# Tuning a minibinder against ClpS, one side chain at a time

The target is the ATP-dependent Clp protease adaptor ClpS from Bacteroidota.

Target sequence: MDSNYTSRPQKISSEDTDNQRQASLVLHNDDTNTFDYVMETLVEVCNHSLTQAEQCATITHYKGKCEVRSGPYYEMKELRYQLISRGLKASVDH

Starting binder: MSRKEFKEFAAKKLGKDSPEGKELLRFFDEGKFNTEDPNSPVAKKINKFFEDNREIIREAMKADQ

Backbone model:
């Protein structure tokens, strides 16, 4: 219990041993950003092709959310911060 | 275009019984882009659906804004 906690210097836990933890970056629908702006932002931040960005923006619009990337938790958190800084709503699911 | 209407449109274009039609409808139900194999024949057919119908989809998005 506490041994994992004692590794807390700049790290969260032993689960923080990186690439073992798959995470999902999820874009959430909002009514303030245009379809084009969402697409452009996904291309810039998530490195989508225009087609991928269109698909994700369409799914987000109709479903209310869409997983736009997956990968290591730290990378998904960084991308989330970039999306939020550009005015989009995003979360990271473990 | 409503969510139901879009799903019906997509099912008609891709085939509701086809693997790509089922997969796209699953994406809408789950809120996921195709993450298992983005280069699969299924993923490529879904990409083509969006490319072939880009203007219809963009007009639907404008009407919903």
């Amino acid at each position: 219990m506490d041994s994992n906690y004692t590794s807390r210097p700049q790290k969260i836990s032993s689960e923080d041993t990186d690439n073992q933890r798959q995470a999902s970056l999820v874009l959430h629908n909002d009514d303030t950003n245009t379809f084009d702006y969402v697409m452009e932002t996904l291309v810039e931040v998530c490195n989508h092709s225009l087609t991928q960005a269109e698909q994700c923006a369409t799914i987000t619009h109709y479903k209310g959310k869409c997983e736009v990337r997956s990968g290591p938790y730290y990378e998904m958190k960084e991308l989330r911060y970039q999306l939020i800084s550009r005015g989009l709503k995003a979360s990271v699911d473990h | 275009m409503s969510r139901k209407e879009f799903k019906e449109f997509a099912a008609k274009k891709l085939g509701k019984d086809s693997p790509e039609g089922k997969e796209l409808l699953r994406f809408f139900d789950e809120g996921k882009f195709n993450t298992e194999d983005p280069n699969s024949p299924v993923a490529k057919k879904i990409n083509k659906f969006f490319e072939d119908n880009r203007e219809i989809i963009r007009e639907a998005m404008k009407a919903d804004q």

All structures here are computed, so read every effect on binding as a prediction, not a measurement.

## Facing the target's helix

Where D64Q is made, the binder's predicted affinity slips. D64, near the end of the binder's third helix, rests against target H61 and hydrogen bonds to it. Glutamine keeps both interactions, so the contacts leave the drop unexplained, though the longer side chain may fit less comfortably.

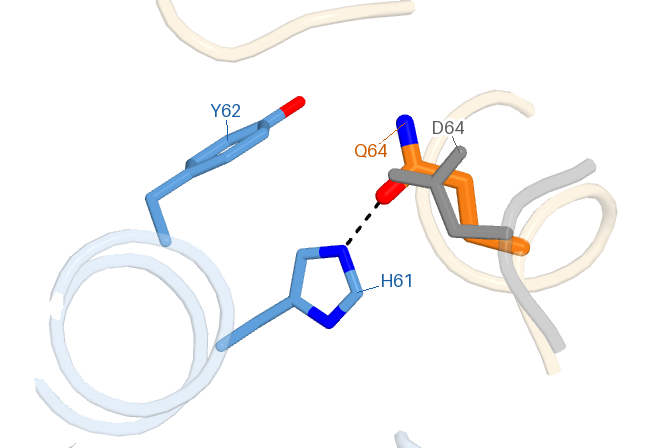
D64Q beside target H61 and Y62, with the old side chain in gray, the new one in orange and target residues in blue. In every panel, a dashed line is a polar contact in that particular model; the text follows the consensus of the predictions, so the two can differ.

As for F28P, the binder is expected to bind far worse. F28, in the binder's second helix, lies against target T58, I59 and Y62, and with proline there is no reliable model of the complex. Proline removes a broad nonpolar surface and tends to disrupt helices, and either could be responsible.

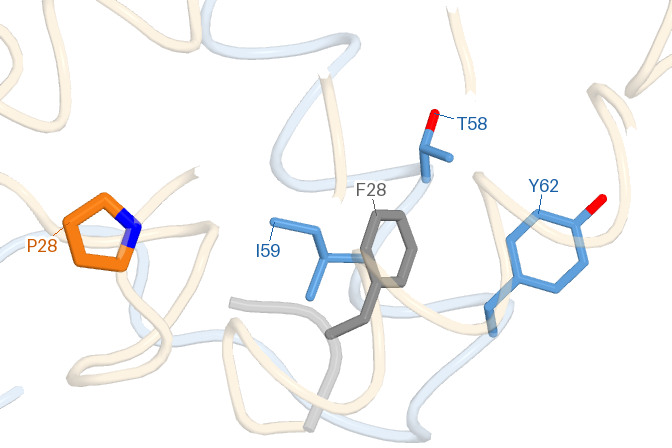
F28P laid onto the earlier design's pose, with target T58, I59 and Y62.

In the F50L mutant, the modeled bond with the target is much weaker than in the parent sequence, the best design so far. The ring of F50, in the binder's third helix, covers target E54, Q55 and T58, while the leucine mutant cannot be placed with confidence. Being hydrophobic is apparently not enough here.

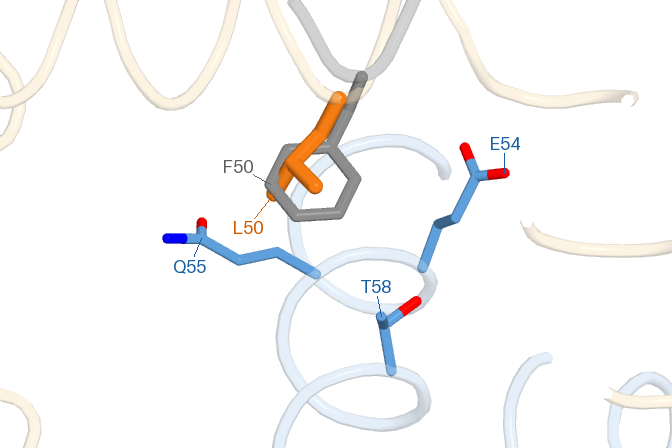
F50L with target E54, Q55 and T58.

## Around target Y62 and T58

Introduced into the parent sequence, S2T produces no net change in predicted binding. Serine and threonine both merely graze target Y62 from the binder's opening loop, and the serine stays.

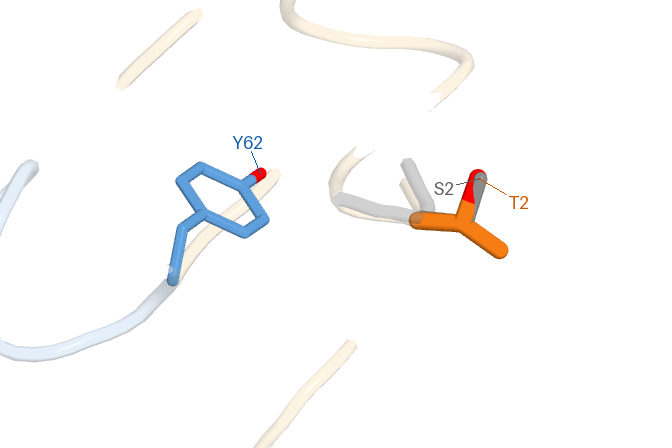
S2T next to target Y62.

Where M61Q is made, computed affinity is preserved. M61, in the binder's third helix, nestles among target F35, H61 and Y62. Glutamine has a similar reach, keeps those contacts and adds a hydrogen bond to target T58. That bond may offset the cost of tucking a polar group among rings, but with no net gain, methionine remains.

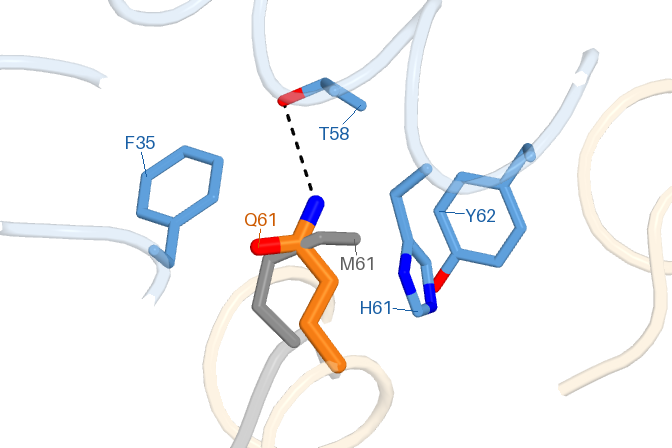
M61Q among target F35, T58, H61 and Y62.

With M1I, the binder ends up binding worse in the prediction. The binder's first residue makes a backbone hydrogen bond to target Y62, whereas isoleucine only brushes that residue. Its branched side chain may shift the end of the chain out of position.

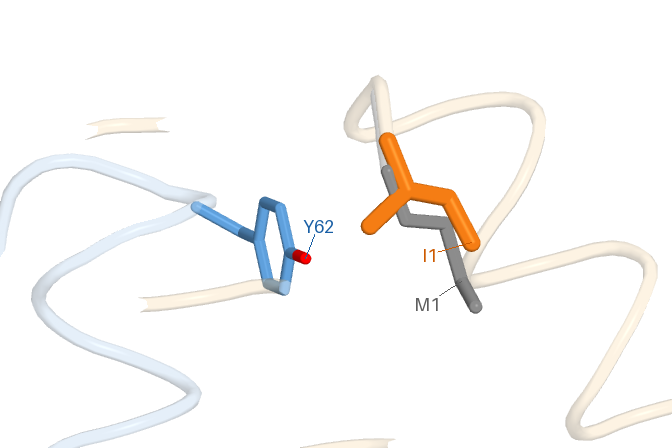
M1I next to target Y62.

In the M61N mutant, binding is predicted to be far weaker than in the parent sequence. Methionine's contacts with target F35, H61 and Y62 give way to a complex too uncertain to read. Asparagine is just one carbon shorter than the tolerated glutamine, which suggests that reach matters more than polarity here.

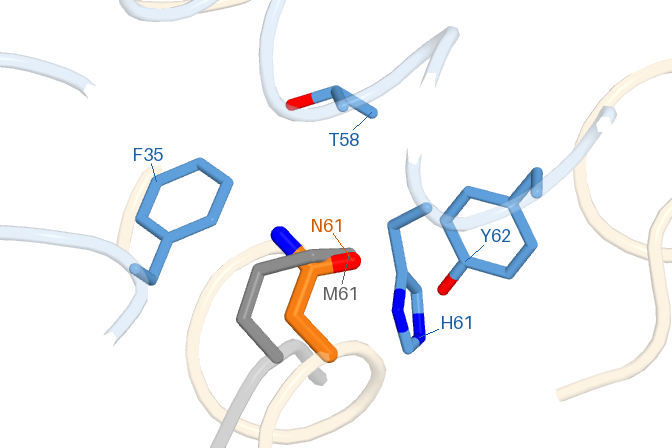
M61N with target F35, T58, H61 and Y62.

The replacement F50V produces a large loss in predicted binding. Like leucine, valine yields no trustworthy bound structure. Both results suggest that the stretch of target helix at E54, Q55 and T58 needs the broad face of a ring.

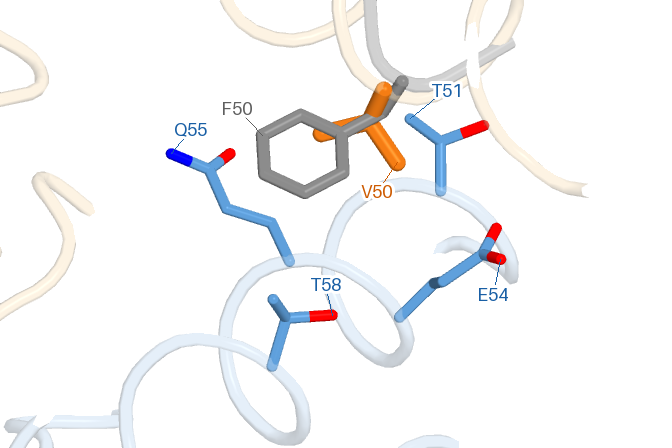
F50V with target T51, E54, Q55 and T58.

## The binder's middle loop and third helix

Where F33L is made, predicted affinity climbs. F33, in the loop after the binder's second helix, sits against target Q52 and Q55. Leucine keeps Q52 and trades Q55 for C56, so the smaller, more flexible side chain may settle better into this spot.

Elsewhere, binder R3 gains contact with target K63, and binder M61 with target T58. Hydrogen bonds from binder M1 to target Y62 and from binder R54 to target T51 drop out. The F33L mutant becomes the parent sequence.

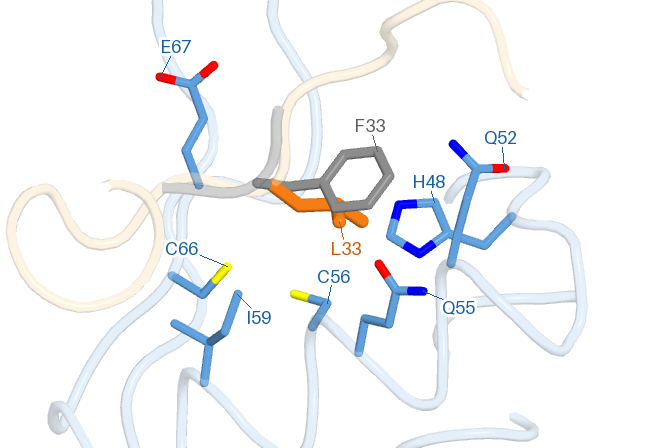
F33L with nearby target residues, including Q52, Q55 and C56.

As for Q65M, the binder is expected to bind about as well as before. Its last residue, Q65, hydrogen bonds to the backbone of target N33, while methionine only skims target D31 and N33. A bond at the tip of the chain seems to be worth little, and the replacement is not kept.

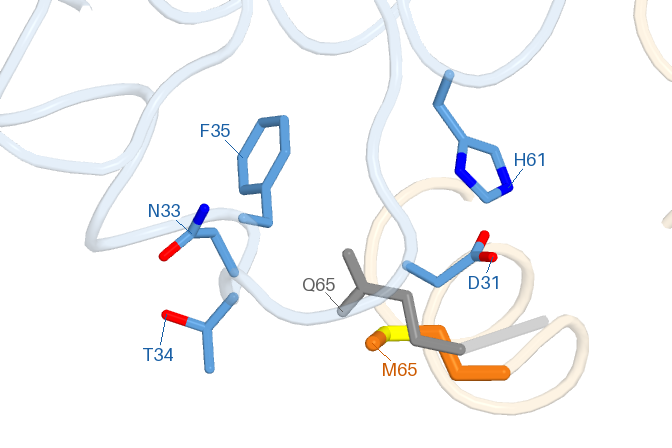
Q65M near target D31, N33 and T34.

In the D64E mutant, the computed bond with the target is weaker than in the parent sequence. Glutamate still hydrogen bonds to target H61 but no longer lies snugly against it. Binder R3 also leaves target K63, and binder M61 leaves target T58. Since glutamate keeps the charge and glutamine also fared worse, their extra length is the likelier problem.

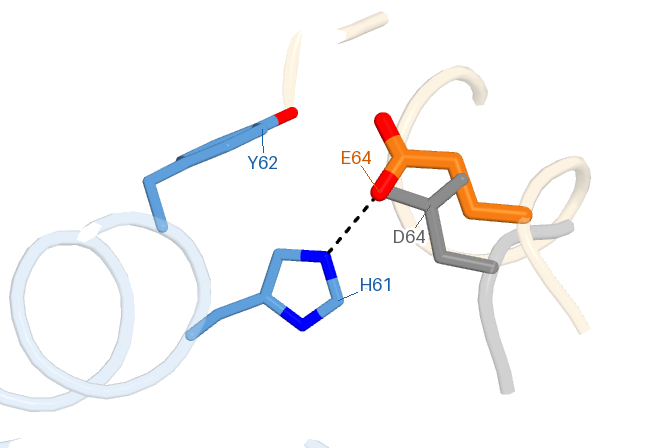
D64E beside target H61 and Y62.

Introduced into the parent sequence, N47M produces a loss in predicted binding. N47, in the binder's third helix, touches target T51 and hydrogen bonds to target Q55. Methionine keeps only the T51 contact. The hydrogen bonds from binder M1 and R54 return, while the contacts that R3 and M61 had gained disappear. The missing polar partner for Q55 is a plausible cause.

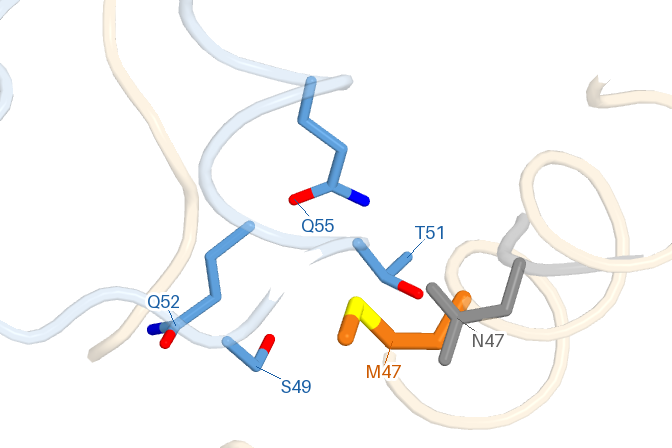
N47M with target S49, T51, Q52 and Q55.

## The binder's N-terminal end

Where S2V is made, modeled affinity slips. Valine grazes target Y62 just as serine does, though neighboring binder R3 loses its close contact with target K63. The contacts say little, but a hydroxyl, present in serine and threonine, can help cap the start of a helix, and valine has none.

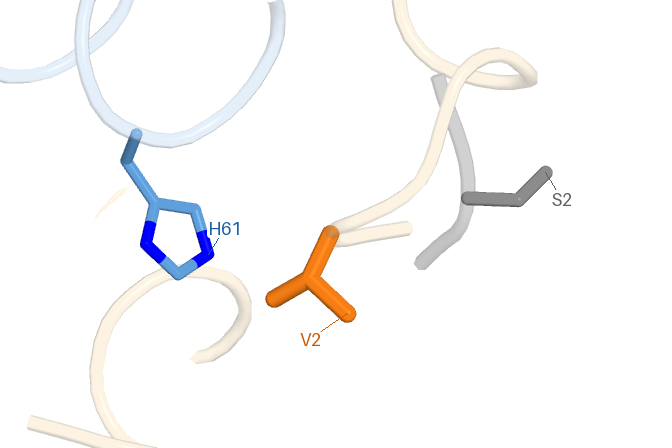
S2V with target H61, the old binder laid onto the new pose.

As for F6V, the binder is predicted to bind worse. F6, in the binder's first helix, presses against target T58 and Y62, but valine hardly reaches T58 and misses Y62. The surroundings rearrange: binder R3 moves from target K63 to H61, and binder K7 meets target Y62 while binder M61 loses it. These new contacts apparently cannot stand in for the ring.

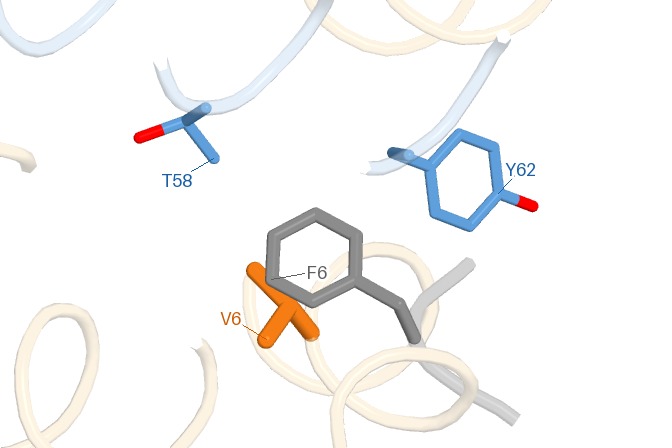
F6V facing target T58 and Y62.

In the F6L mutant, predicted binding is far weaker than in the parent sequence. Leucine also keeps only a faint touch on target T58, and binder R3, K7 and M61 shift in much the same way. Both replacements point to a need for the aromatic ring, though the contacts do not explain why leucine fares worse than valine.

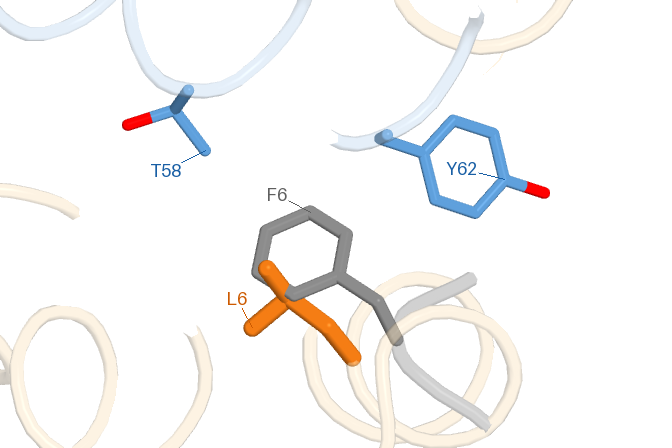
F6L facing target T58 and Y62.

The replacement R3K produces a gain in predicted binding. R3, in the binder's first helix, touches target Y62 and K63 and hydrogen bonds to their backbone, but it also puts a positive charge beside K63. Lysine keeps only the Y62 contact. It is still positive, yet no longer close to K63, which may ease repulsion.

Binder M1 also regains its bond to target Y62, binder F27 meets target I59, and binder E51 hydrogen bonds to target T51, although binder M61 loses target T58. R3K joins F33L in the parent sequence.

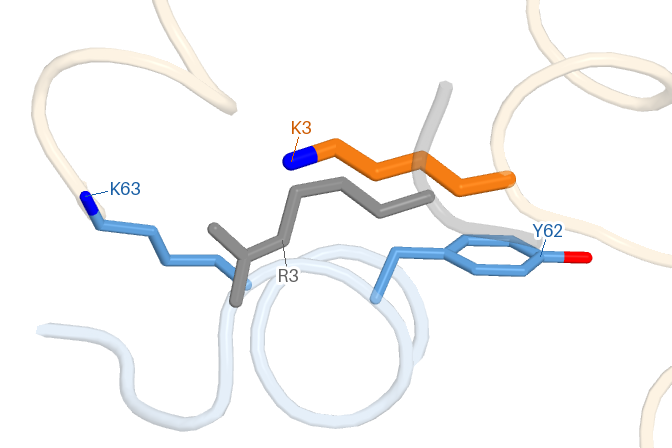
R3K beside target Y62 and K63.

## Along the target helix, from T51 to Y62

Where I46N is made, computed affinity falls sharply. I46, in the binder's third helix, has only a glancing contact with target Q55. Asparagine forms a hydrogen bond to Q55, but binder N47 loses its own. Binder F27 and K32 lose target I59 and E67, and binder K3 moves near target K63. A new backbone bond and salt bridge elsewhere do not make up the difference. Isoleucine may be supporting the binder's own fold.

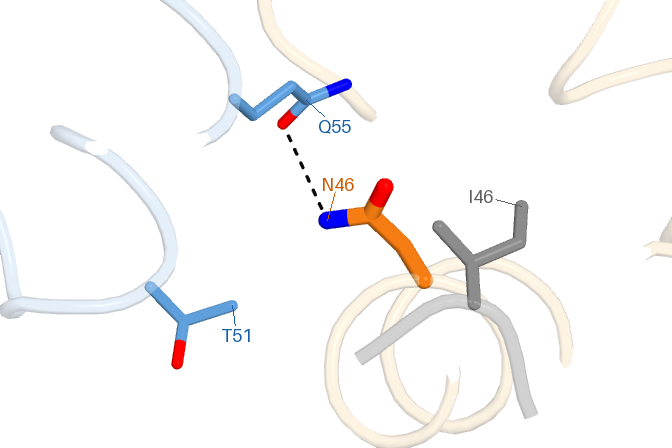
I46N near target T51 and Q55.

As for S2T, now tried alongside F33L and R3K, the binder is expected to bind better. Threonine still only brushes target Y62, so the contacts do not account for the gain. The same replacement was neutral earlier, suggesting that its effect depends on the surrounding sequence. It is carried into the parent sequence.

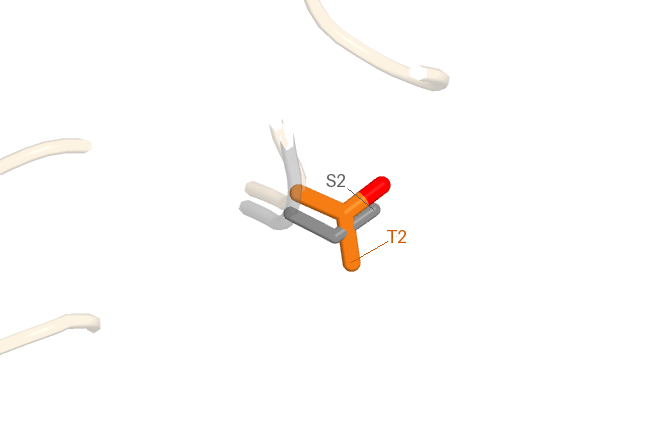
S2T, with no target residue close enough to be drawn.

In the R54I mutant, the modeled bond with the target is much weaker than in the parent sequence. R54, in the binder's third helix, lies along target L50 and E54, hydrogen bonds to T51 and forms a salt bridge with E54. Isoleucine touches target F35 and E54 but can make neither polar interaction, which probably explains much of the loss. Binder M1 and M61 also lose their hold on target Y62.

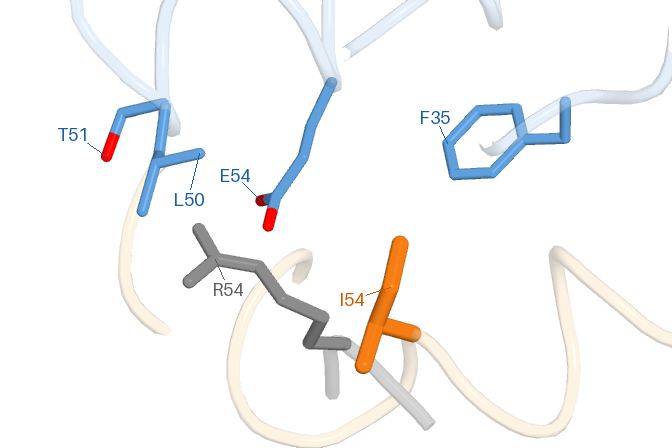
R54I with target F35, L50, T51 and E54.

## The whole interface

The best design carries S2T, R3K and F33L. It is predicted to bind far better than the starting binder, with a confidently modeled interface.

Final binder: MTKKEFKEFAAKKLGKDSPEGKELLRFFDEGKLNTEDPNSPVAKKINKFFEDNREIIREAMKADQ

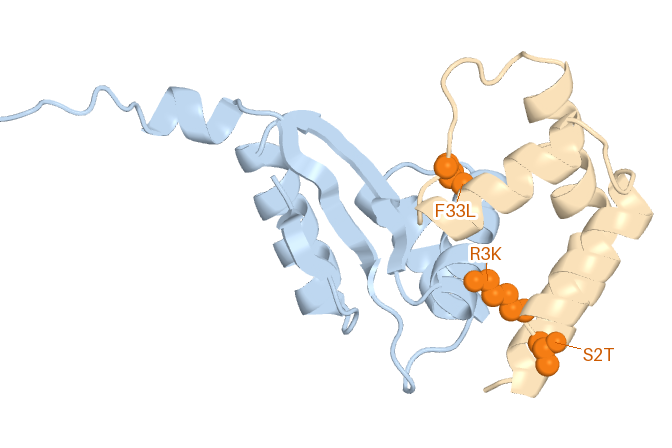
The final complex, with the target in pale blue, the binder in pale orange and side chains that differ from the start as orange spheres.

The predictions favor aromatic rings at binder positions 6, 28 and 50, covering the target helix around T58 and Y62, although position 28 was tested only with proline. Binder position 61 needs a long side chain, methionine or glutamine, to reach target F35, H61 and Y62. At binder position 33, leucine suits the site by target Q52 and C56 better than phenylalanine.

Around that center, the models favor specific polar partners: binder R54 for target E54 and T51, binder N47 for target Q55, and a short aspartate at binder position 64 for target H61. Binder R58 also forms a salt bridge with target D36, but was never varied. At the binder's N-terminus, the favored combination is methionine, threonine and then a lysine that stays clear of target K63.

The predictions argue against trading the central rings for smaller side chains, shortening binder position 61, lengthening 64, or making 47 or 54 nonpolar. They also warn against asparagine at binder position 46, where a new hydrogen bond comes at the expense of several existing contacts.